The target is the ATP-binding protein of an iron-siderophore uptake ABC transporter from Actinomycetes, possibly just one domain of it. The site consists of largely hydrophobic β-strands and the helices and loops around them.

Target sequence: MLRRFSRADEAAVEAALASTGTADLADRRADELSGGQRQRAWIAMVLAQETPLVLLDEPTTYLDVAHQIDVLNVLHRLVTQGRTVVAVLHDLNHAARYATHLVAMRDGRIVAEGHPASTVGTALVAEVFGMPNQVVPDPVTGAPLVVPADTREPAAG

Starting minibinder, 81 residues: QSIIFVLAPAYLNLDDVEEFIEQALKNKKVRGNKKVRKAAKRLMKKIKKKKKNDDDDDDDDKELIRLLVEFVIELRIAEAQ

The two are predicted to dock like this:
Amino acid sequence: MLRRFSRADEAAVEAALASTGTADLADRRADELSGGQRQRAWIAMVLAQETPLVLLDEPTTYLDVAHQIDVLNVLHRLVTQGRTVVAVLHDLNHAARYATHLVAMRDGRIVAEGHPASTVGTALVAEVFGMPNQVVPDPVTGAPLVVPADTREPAAG
Amino acid sequence: QSIIFVLAPAYLNLDDVEEFIEQALKNKKVRGNKKVRKAAKRLMKKIKKKKKNDDDDDDDDKELIRLLVEFVIELRIAEAQ
Repeated sequence: MLRRFSRADEAAVEAALASTGTADLADRRADELSGGQRQRAWIAMVLAQETPLVLLDEPTTYLDVAHQIDVLNVLHRLVTQGRTVVAVLHDLNHAARYATHLVAMRDGRIVAEGHPASTVGTALVAEVFGMPNQVVPDPVTGAPLVVPADTREPAAG
Repeated sequence: QSIIFVLAPAYLNLDDVEEFIEQALKNKKVRGNKKVRKAAKRLMKKIKKKKKNDDDDDDDDKELIRLLVEFVIELRIAEAQ
């Protein structure tokens, strides 16, 4: 974004690809990649720019669960290194676990904001997402864990 | 409906946010959008106020993050068009 490209930038790209689990893809053509592989390669390229503020639009779409966690862990590490990440996510439990600040949106408006522990609750989730739910402590992290209600119709007897 | 999450260090560098705004507005599609320009103005005004005041108020930091997120939302909407 703000710097001239150099050999140092190439090394940063390779390191970023290794960080996101896409190092084995660096030698392949982009059109040979699945949607998830392309997403990871794109994220690695964006992170290699080493900008202090990073905007990501749905960075975990197309990834399986393990790779989604890998990406989120990379983003967490960038923040510990002094960078700021703003990302649009659709998985509320990922946002609750990883965010230092969470902003919930409905109809283009901010309806709640703050730390996940003070923001993510049963009433907010029901209001914003129209989803009956419970919020319980995540057994691993203590963060809010949203559990959708079981709204399936009972089996016909 | 969307969830936007922010992972930020203990402080948000005001010069970095200013540069982000300037770089984002180089995109003609985005710069022509009235809502984007309005959100950018509000965020820049807050940044200039914080630089002038030199005060580390927690409420000011929360408002800065809110204004940043509002700007990002308008960027996303404008780019999707």

Every structure and binding change here is computed from a model of the interface; none is measured.

At the start, the binder's first helix lies against target M1, P52, L53 and L55, while its third helix reaches from target I110 and E113 to target D57 and E58. Each variant is made from the best design so far, called the reference, and compared with it. All mutations are in the binder, as are all residues not marked as the target's.

## Variant 1

Is the variant with F5M and A80H predicted to strengthen or weaken binding?

Prediction: It should strengthen binding. In the binder's first strand, F5 only grazes the target, whereas M5 forms a backbone hydrogen bond with target A87 and nestles among target L89, A95, Y98 and A99. Flexible methionine may fit where a rigid ring cannot. Neighboring V6 and L7 also gain packing. In the third helix, H80 hydrogen-bonds to target D57, where alanine has no lasting contact. Either mutation could be responsible, and both carry forward.

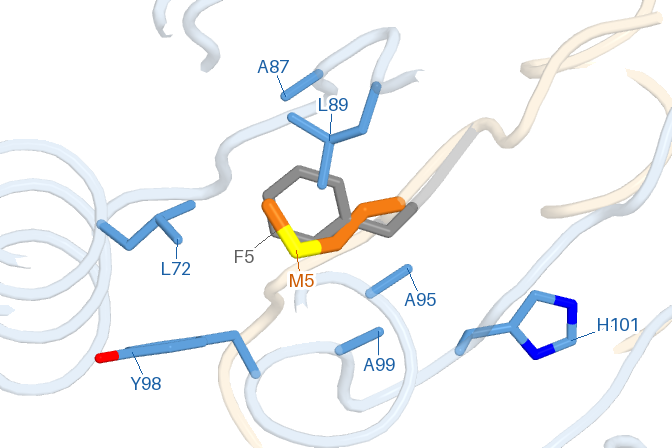
F5M near target A87, L89, A95 and Y98, with the old side chain gray, the new one orange and target residues blue. Here and below, any dashes link polar atoms that lie close in one sampled model; the description keeps to bonds found in a majority of the models.

## Variant 2

Before A8E goes on an order sheet, is it expected to hurt binding?

Prediction: Yes, predicted binding suffers. This loop residue keeps its backbone hydrogen bond to target T100 and adds contact with target T84, but I3 loses target A104. A charge beside a largely nonpolar surface may cost more than the extra contact returns. The reference stands.

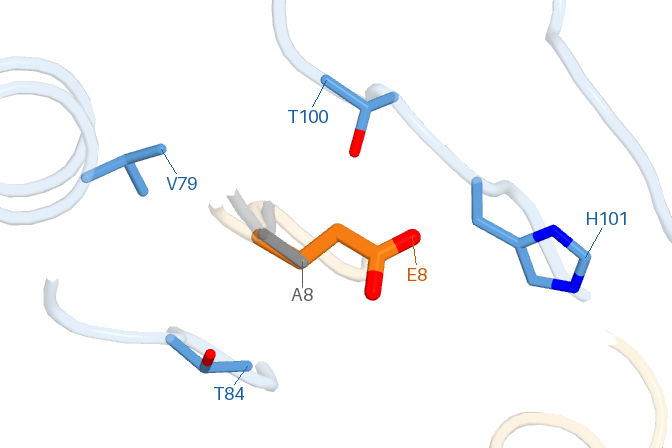
A8E beside target V79, T84 and T100.

## Variant 3

Does Q1Y make a worse predicted binder than the reference?

Prediction: No, it is modelled to bind about the same. At the binder's N-terminus, tyrosine retains contact with target F129 and adds target R106. Elsewhere, H80 gains a hydrogen bond to target R4 and I3 loses target A104. These changes may be minor or may cancel. Q1 stays.

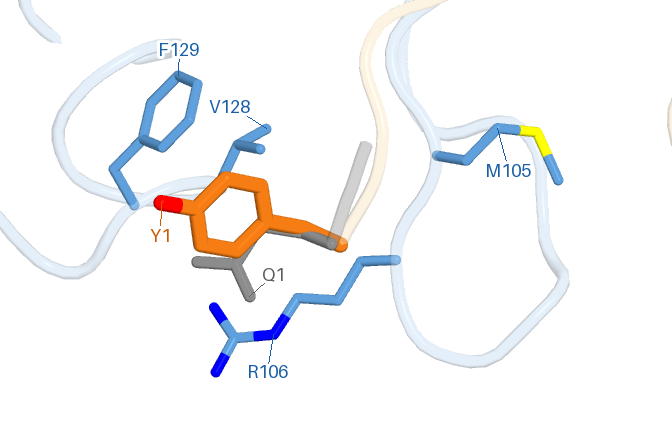
Q1Y with target R106, V128 and F129.

## Variant 4

Do S2T and R76H together strengthen modelled binding?

Prediction: No, modelled binding gets weaker. In the strand, T2 preserves serine's backbone hydrogen bond with target M105. In the third helix, R76 forms salt bridges with target D57 and E58 and touches target L2 and V88; H76 keeps only target L2. Histidine is shorter and mostly neutral, so the lost bridges are the likelier cause, even though arginine sits near the like charge of target R4. Neither mutation is kept.

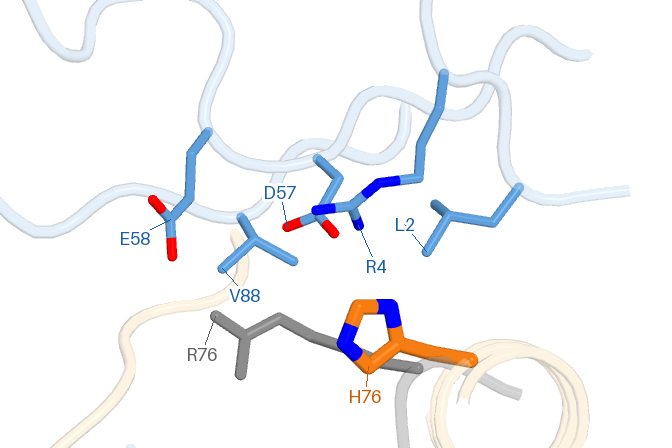
R76H among target L2, R4, D57, E58 and V88.

## Variant 5

Which way does predicted affinity move with V69L and R76S?

Prediction: Steeply downward. The model finds no reliable placement for the binder, so the new contacts are unknown. Serine cannot reproduce arginine's salt bridges, and leucine may crowd the spot where V69, also in the third helix, meets target V103. Their effects cannot be separated, and both are dropped.

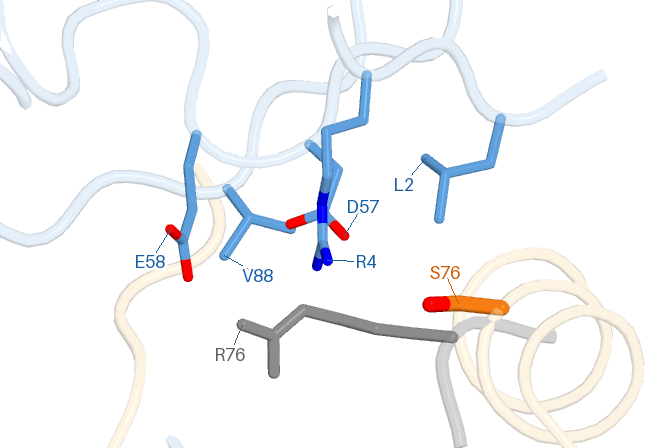
R76S with target D57, E58 and V88.

## Variant 6

Are S2T and E79A predicted to strengthen or weaken binding?

Prediction: They are predicted to strengthen it. T2 keeps the backbone bond with target M105 and now packs against that residue too, plausibly through its extra methyl group. Q1 gains a hydrogen bond to the backbone of target V128, while I3 loses target L102. In the third helix, E79 only brushes target M1 and L2, and A79 has no stable partner. Neither mutation is tested alone, so the credit belongs to the pair, which enters the reference.

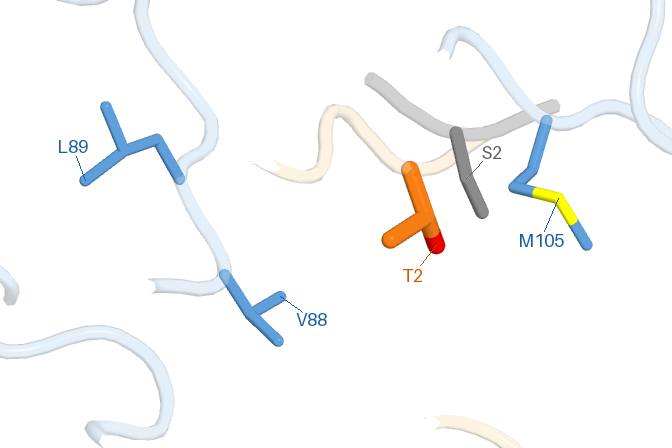
S2T near target V88, L89 and M105.

## Variant 7

Would ordering L7F with N27T mean a loss in predicted binding?

Prediction: Yes, a large one. The strand's L7 rests against target V79, V85 and Y98 and pairs with the backbone of target V85. F7 trades all this for target V86, T100 and H101, while I3, M5 and V6 each lose packing. Loop position 27 has no lasting target contact either way, which suggests that the bulky ring unsettles the strand. The reference is unchanged.

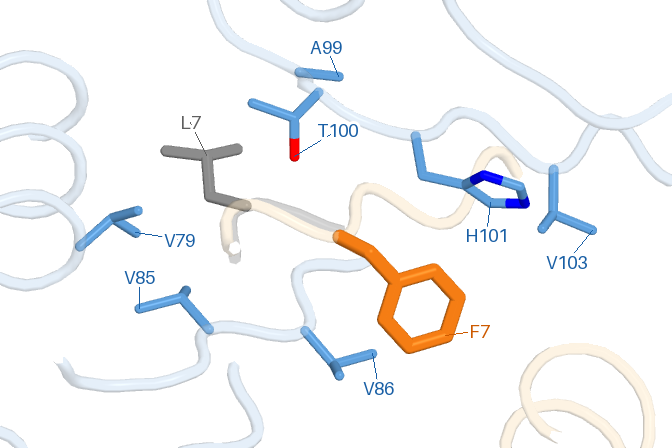
L7F among target V79, V85, V86, T100 and H101.

## Variant 8

Is the R66N variant expected to bind worse than the reference?

Prediction: Yes, it is expected to bind worse. From the third helix, both side chains touch target I110 and E113, but only arginine forms a salt bridge with that glutamate. Losing the charge pair is the simplest explanation, and R66 stays.

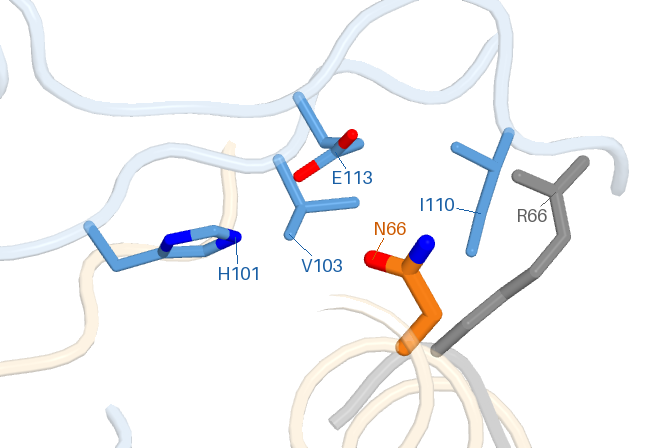
R66N beside target I110 and E113.

## Variant 9

Do L68N and V72I strengthen computed binding?

Prediction: No, computed binding gets much weaker, and no trustworthy arrangement of the complex emerges. In the reference's third helix, L68 covers target L53 and V72 covers target L55 and V86. Polar asparagine may suit this greasy patch poorly, and the larger isoleucine may crowd it. Neither is retained.

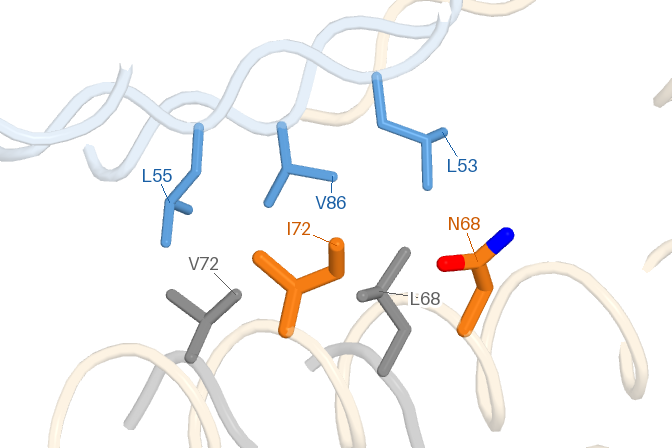
L68N and V72I with target L53, L55 and V86.

## Variant 10

In which direction does modelled affinity move with I3F and K26H?

Prediction: Downward. I3 pairs with the backbone of target L89 and tucks against target L92, A104 and F129. F3 exchanges these contacts for target H90 alone, and Q1 and M5 also lose packing. Position 26, in the first helix, holds no contact before or after, so a poor fit of the ring is the likelier cause. Both mutations are discarded.

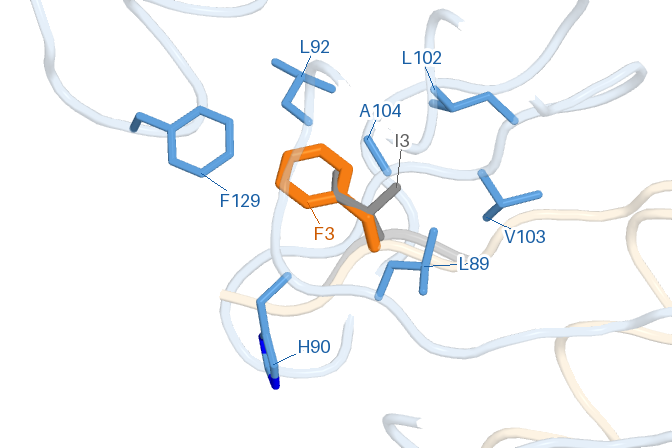
I3F near target L89, H90, L92, A104 and F129.

## Variant 11

Is F20L predicted to tighten or loosen binding?

Prediction: It is predicted to loosen it greatly. Leucine touches target L53 and L55 from the first helix, just as phenylalanine does. Elsewhere, L68 loses target L53, I3 swaps target A104 for target L102, and P9 gains target G82. These shifts do not readily explain so large a drop. The reference stands.

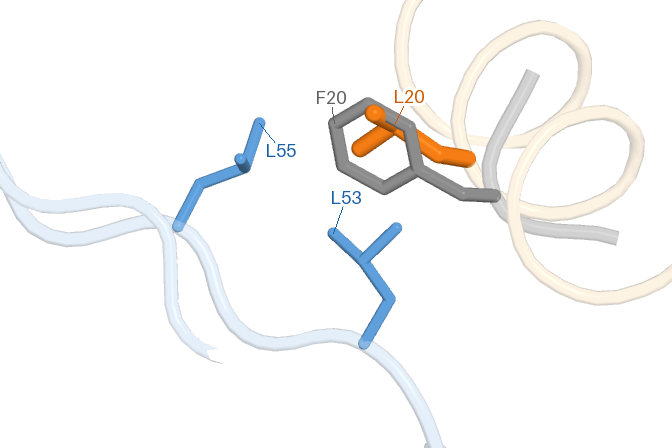
F20L beside target L53 and L55.

## Variant 12

Before V17F is ordered, does the model say it hurts binding?

Prediction: No, it is predicted to help. In the first helix, V17 scarcely reaches target L53, while F17 sits against it, probably burying more hydrophobic surface. P9 gains target G82 and L68 gains target V86, although L12 loses target T84. V17F joins the reference.

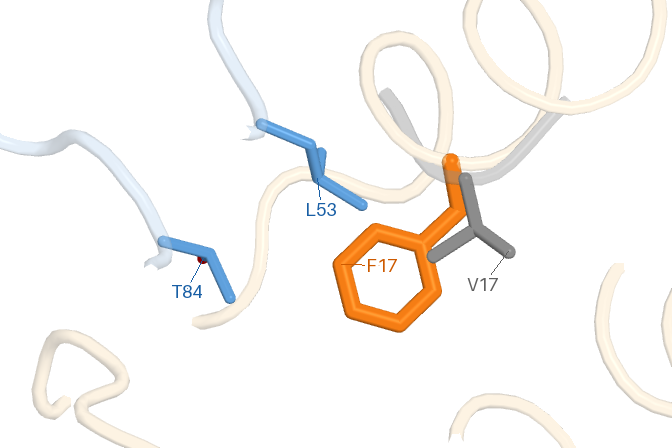
V17F with target L53 and T84.

## Variant 13

Does E70R leave predicted binding worse than the reference's?

Prediction: Yes, predicted binding is worse. E70 leans on target I110 from the third helix, whereas arginine hardly meets it, and I3 loses target A104. Reduced packing may contribute, as might a new positive charge one turn from the binder's own R66. E70 stays.

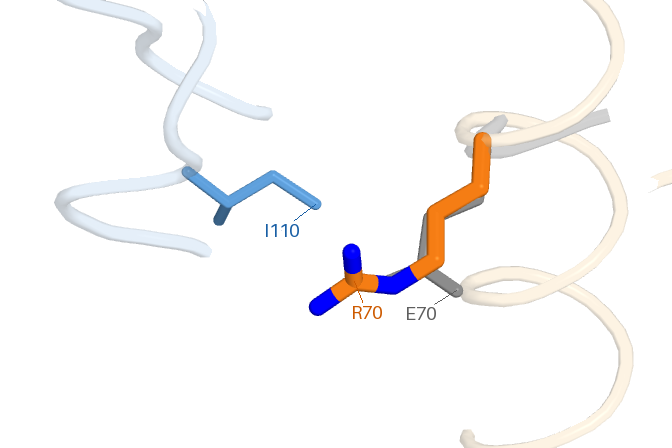
E70R next to target I110.

## Variant 14

Do L7M and F20G strengthen binding in the model?

Prediction: Yes, modelled binding strengthens. M7 keeps leucine's packing and its backbone bond with target V85, and extends to the target's helical L75 and H76. G20 gives up most of phenylalanine's contact with target L53. Meanwhile F17 gains target T84, E19 gains target P52, and E70 loses target I110. Methionine's reach may help, or glycine may let the first helix settle differently. Both carry forward, their separate effects unknown.

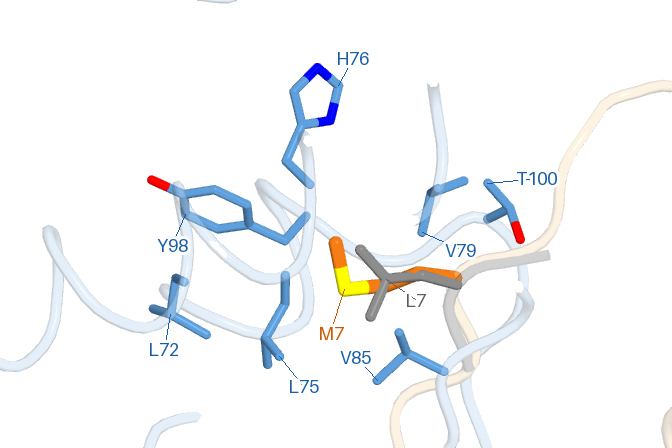
L7M among target L75, H76, V79, V85 and Y98.

## Variant 15

Where does computed affinity go with A8S and K62R?

Prediction: It stays about level. S8 adds a hydrogen bond to target T100 alongside the existing backbone one. In the third helix, R62 skims target H101, E113 and G114, where lysine has no lasting contact. The new hydrogen bond may simply replace one with water. Neither mutation is adopted.

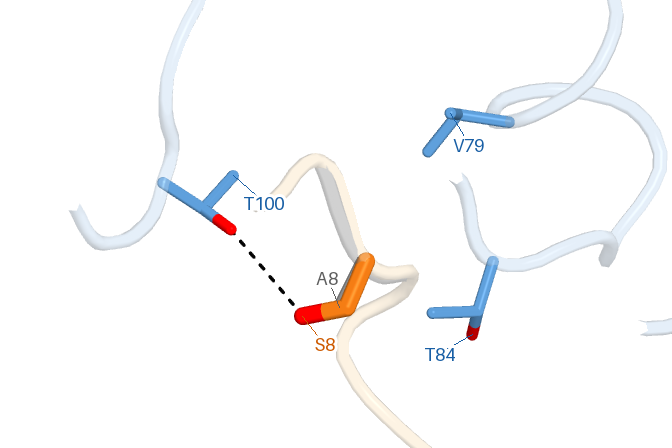
A8S beside target V79, T84 and T100.

## Variant 16

Is the variant with R66K and R76H predicted to bind more strongly or more weakly?

Prediction: More weakly. K66 preserves the salt bridge with target E113 but loses the packing against it. H76 still touches target V88, yet offers only a hydrogen bond to target D57 in place of salt bridges with target D57 and E58. V72 also loses target L55. The missing bridges probably matter, as in variant 4, though lysine may contribute. Both arginines remain.

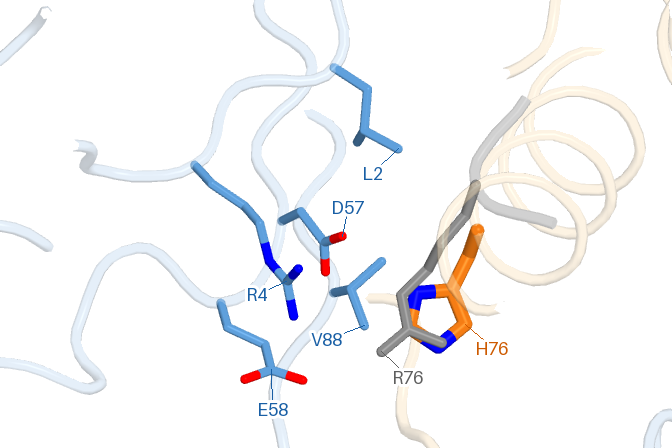
R76H near target D57, E58 and V88.

## Variant 17

If G20L and H80N go on the order sheet, is binding expected to suffer?

Prediction: Yes, predicted binding suffers badly. L20 restores packing against target L53, but E19 loses target P52. N80 lacks histidine's hydrogen bond to target R4, and A79 picks up target L17. Leucine at position 20 also fares poorly in variant 11, which makes it a suspect without clearing H80N. Both are dropped.

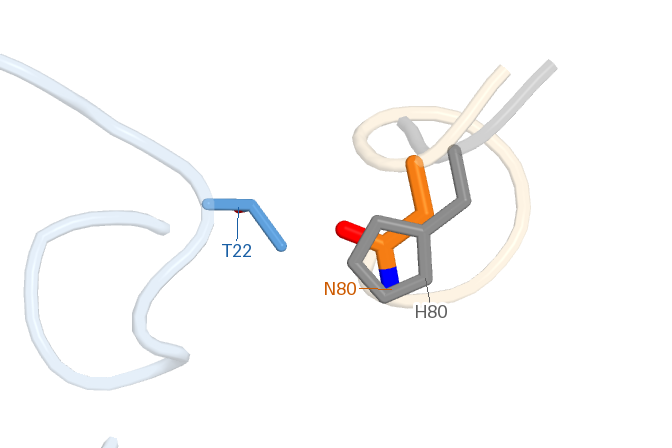
H80N with target T22, the old binder laid onto the new pose.

## Variant 18

With L68Y and R76H, is the design a worse predicted binder than the reference?

Prediction: Yes, far worse, and its position on the target is too uncertain to read contacts from. Tyrosine may be too bulky for leucine's place against target L53 and V86, compounding the likely loss of the R76 salt bridges. The reference holds.

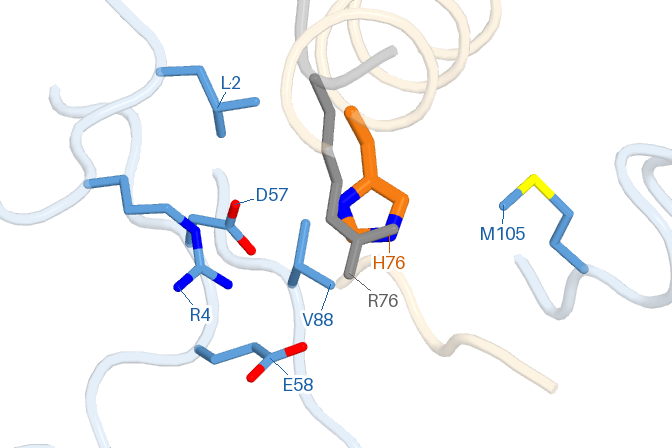
R76H with target D57, E58, V88 and M105.

## Variant 19

Do I3R and R76K strengthen predicted binding?

Prediction: No, predicted binding becomes much weaker. K76 keeps the salt bridges, though it loses target V88. R3 abandons isoleucine's hydrophobic contacts and pairs with the backbone of target M105 instead of target L89. The binder shifts: Q1 and T2 find new partners, while T2 and I4 lose their backbone bonds to target M105 and V103, respectively. A charge at a nonpolar position probably displaces the strand, although I3R is not tested alone. Neither mutation is kept.

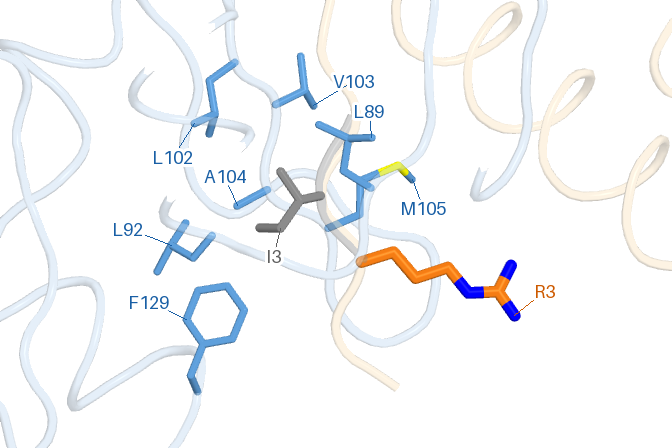
I3R among target L89, L92, A104, M105 and F129.

## The final design and what the target favors

The best design is variant 14, which combines S2T, F5M, L7M, V17F, F20G, E79A and A80H. It is predicted to bind far better than the starting design, and its interface is modelled with confidence.

Final sequence: QTIIMVMAPAYLNLDDFEEGIEQALKNKKVRGNKKVRKAAKRLMKKIKKKKKNDDDDDDDDKELIRLLVEFVIELRIAAHQ

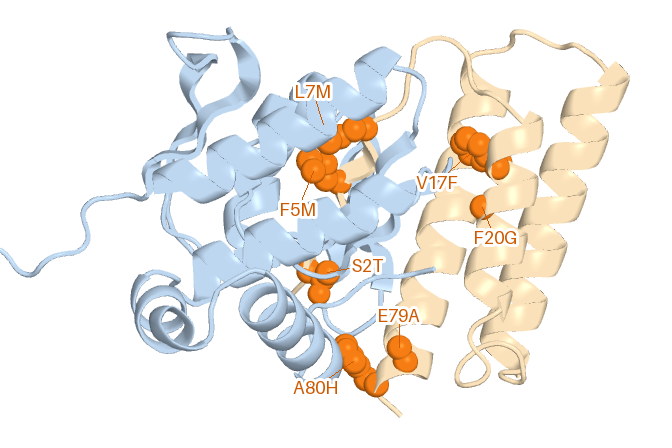
The final complex, with the target pale blue, the binder pale orange and side chains that differ from the start as orange spheres.

The predictions favor a binder strand, positions 2 to 7, whose backbone pairs with target V85, A87 and L89 on one side and target T100, H101, V103 and M105 on the other. The favored side chains are threonine at 2 and nonaromatic, hydrophobic ones at alternate positions: isoleucine at 3 and methionine at 5 and 7. Designs with phenylalanine at 3, 5 or 7, arginine at 3, or glutamate at 8 fare worse, though only the last is tested alone.

Along the third helix, the predictions favor keeping L68, V69 and V72 over target L53, L55, V86 and V103, with a positive charge at either end: R66 for target E113, and R76 for target D57 and E58. Beyond them, H80 reaches target R4. Every variant that removes either charge loses predicted affinity, as do the paired mutations that put asparagine or tyrosine at 68.

In the first helix, the predictions favor phenylalanine at 17 and accept glycine at 20 alongside F17 and M7. They argue against leucine at 20, however well it seems to match the target's hydrophobic surface.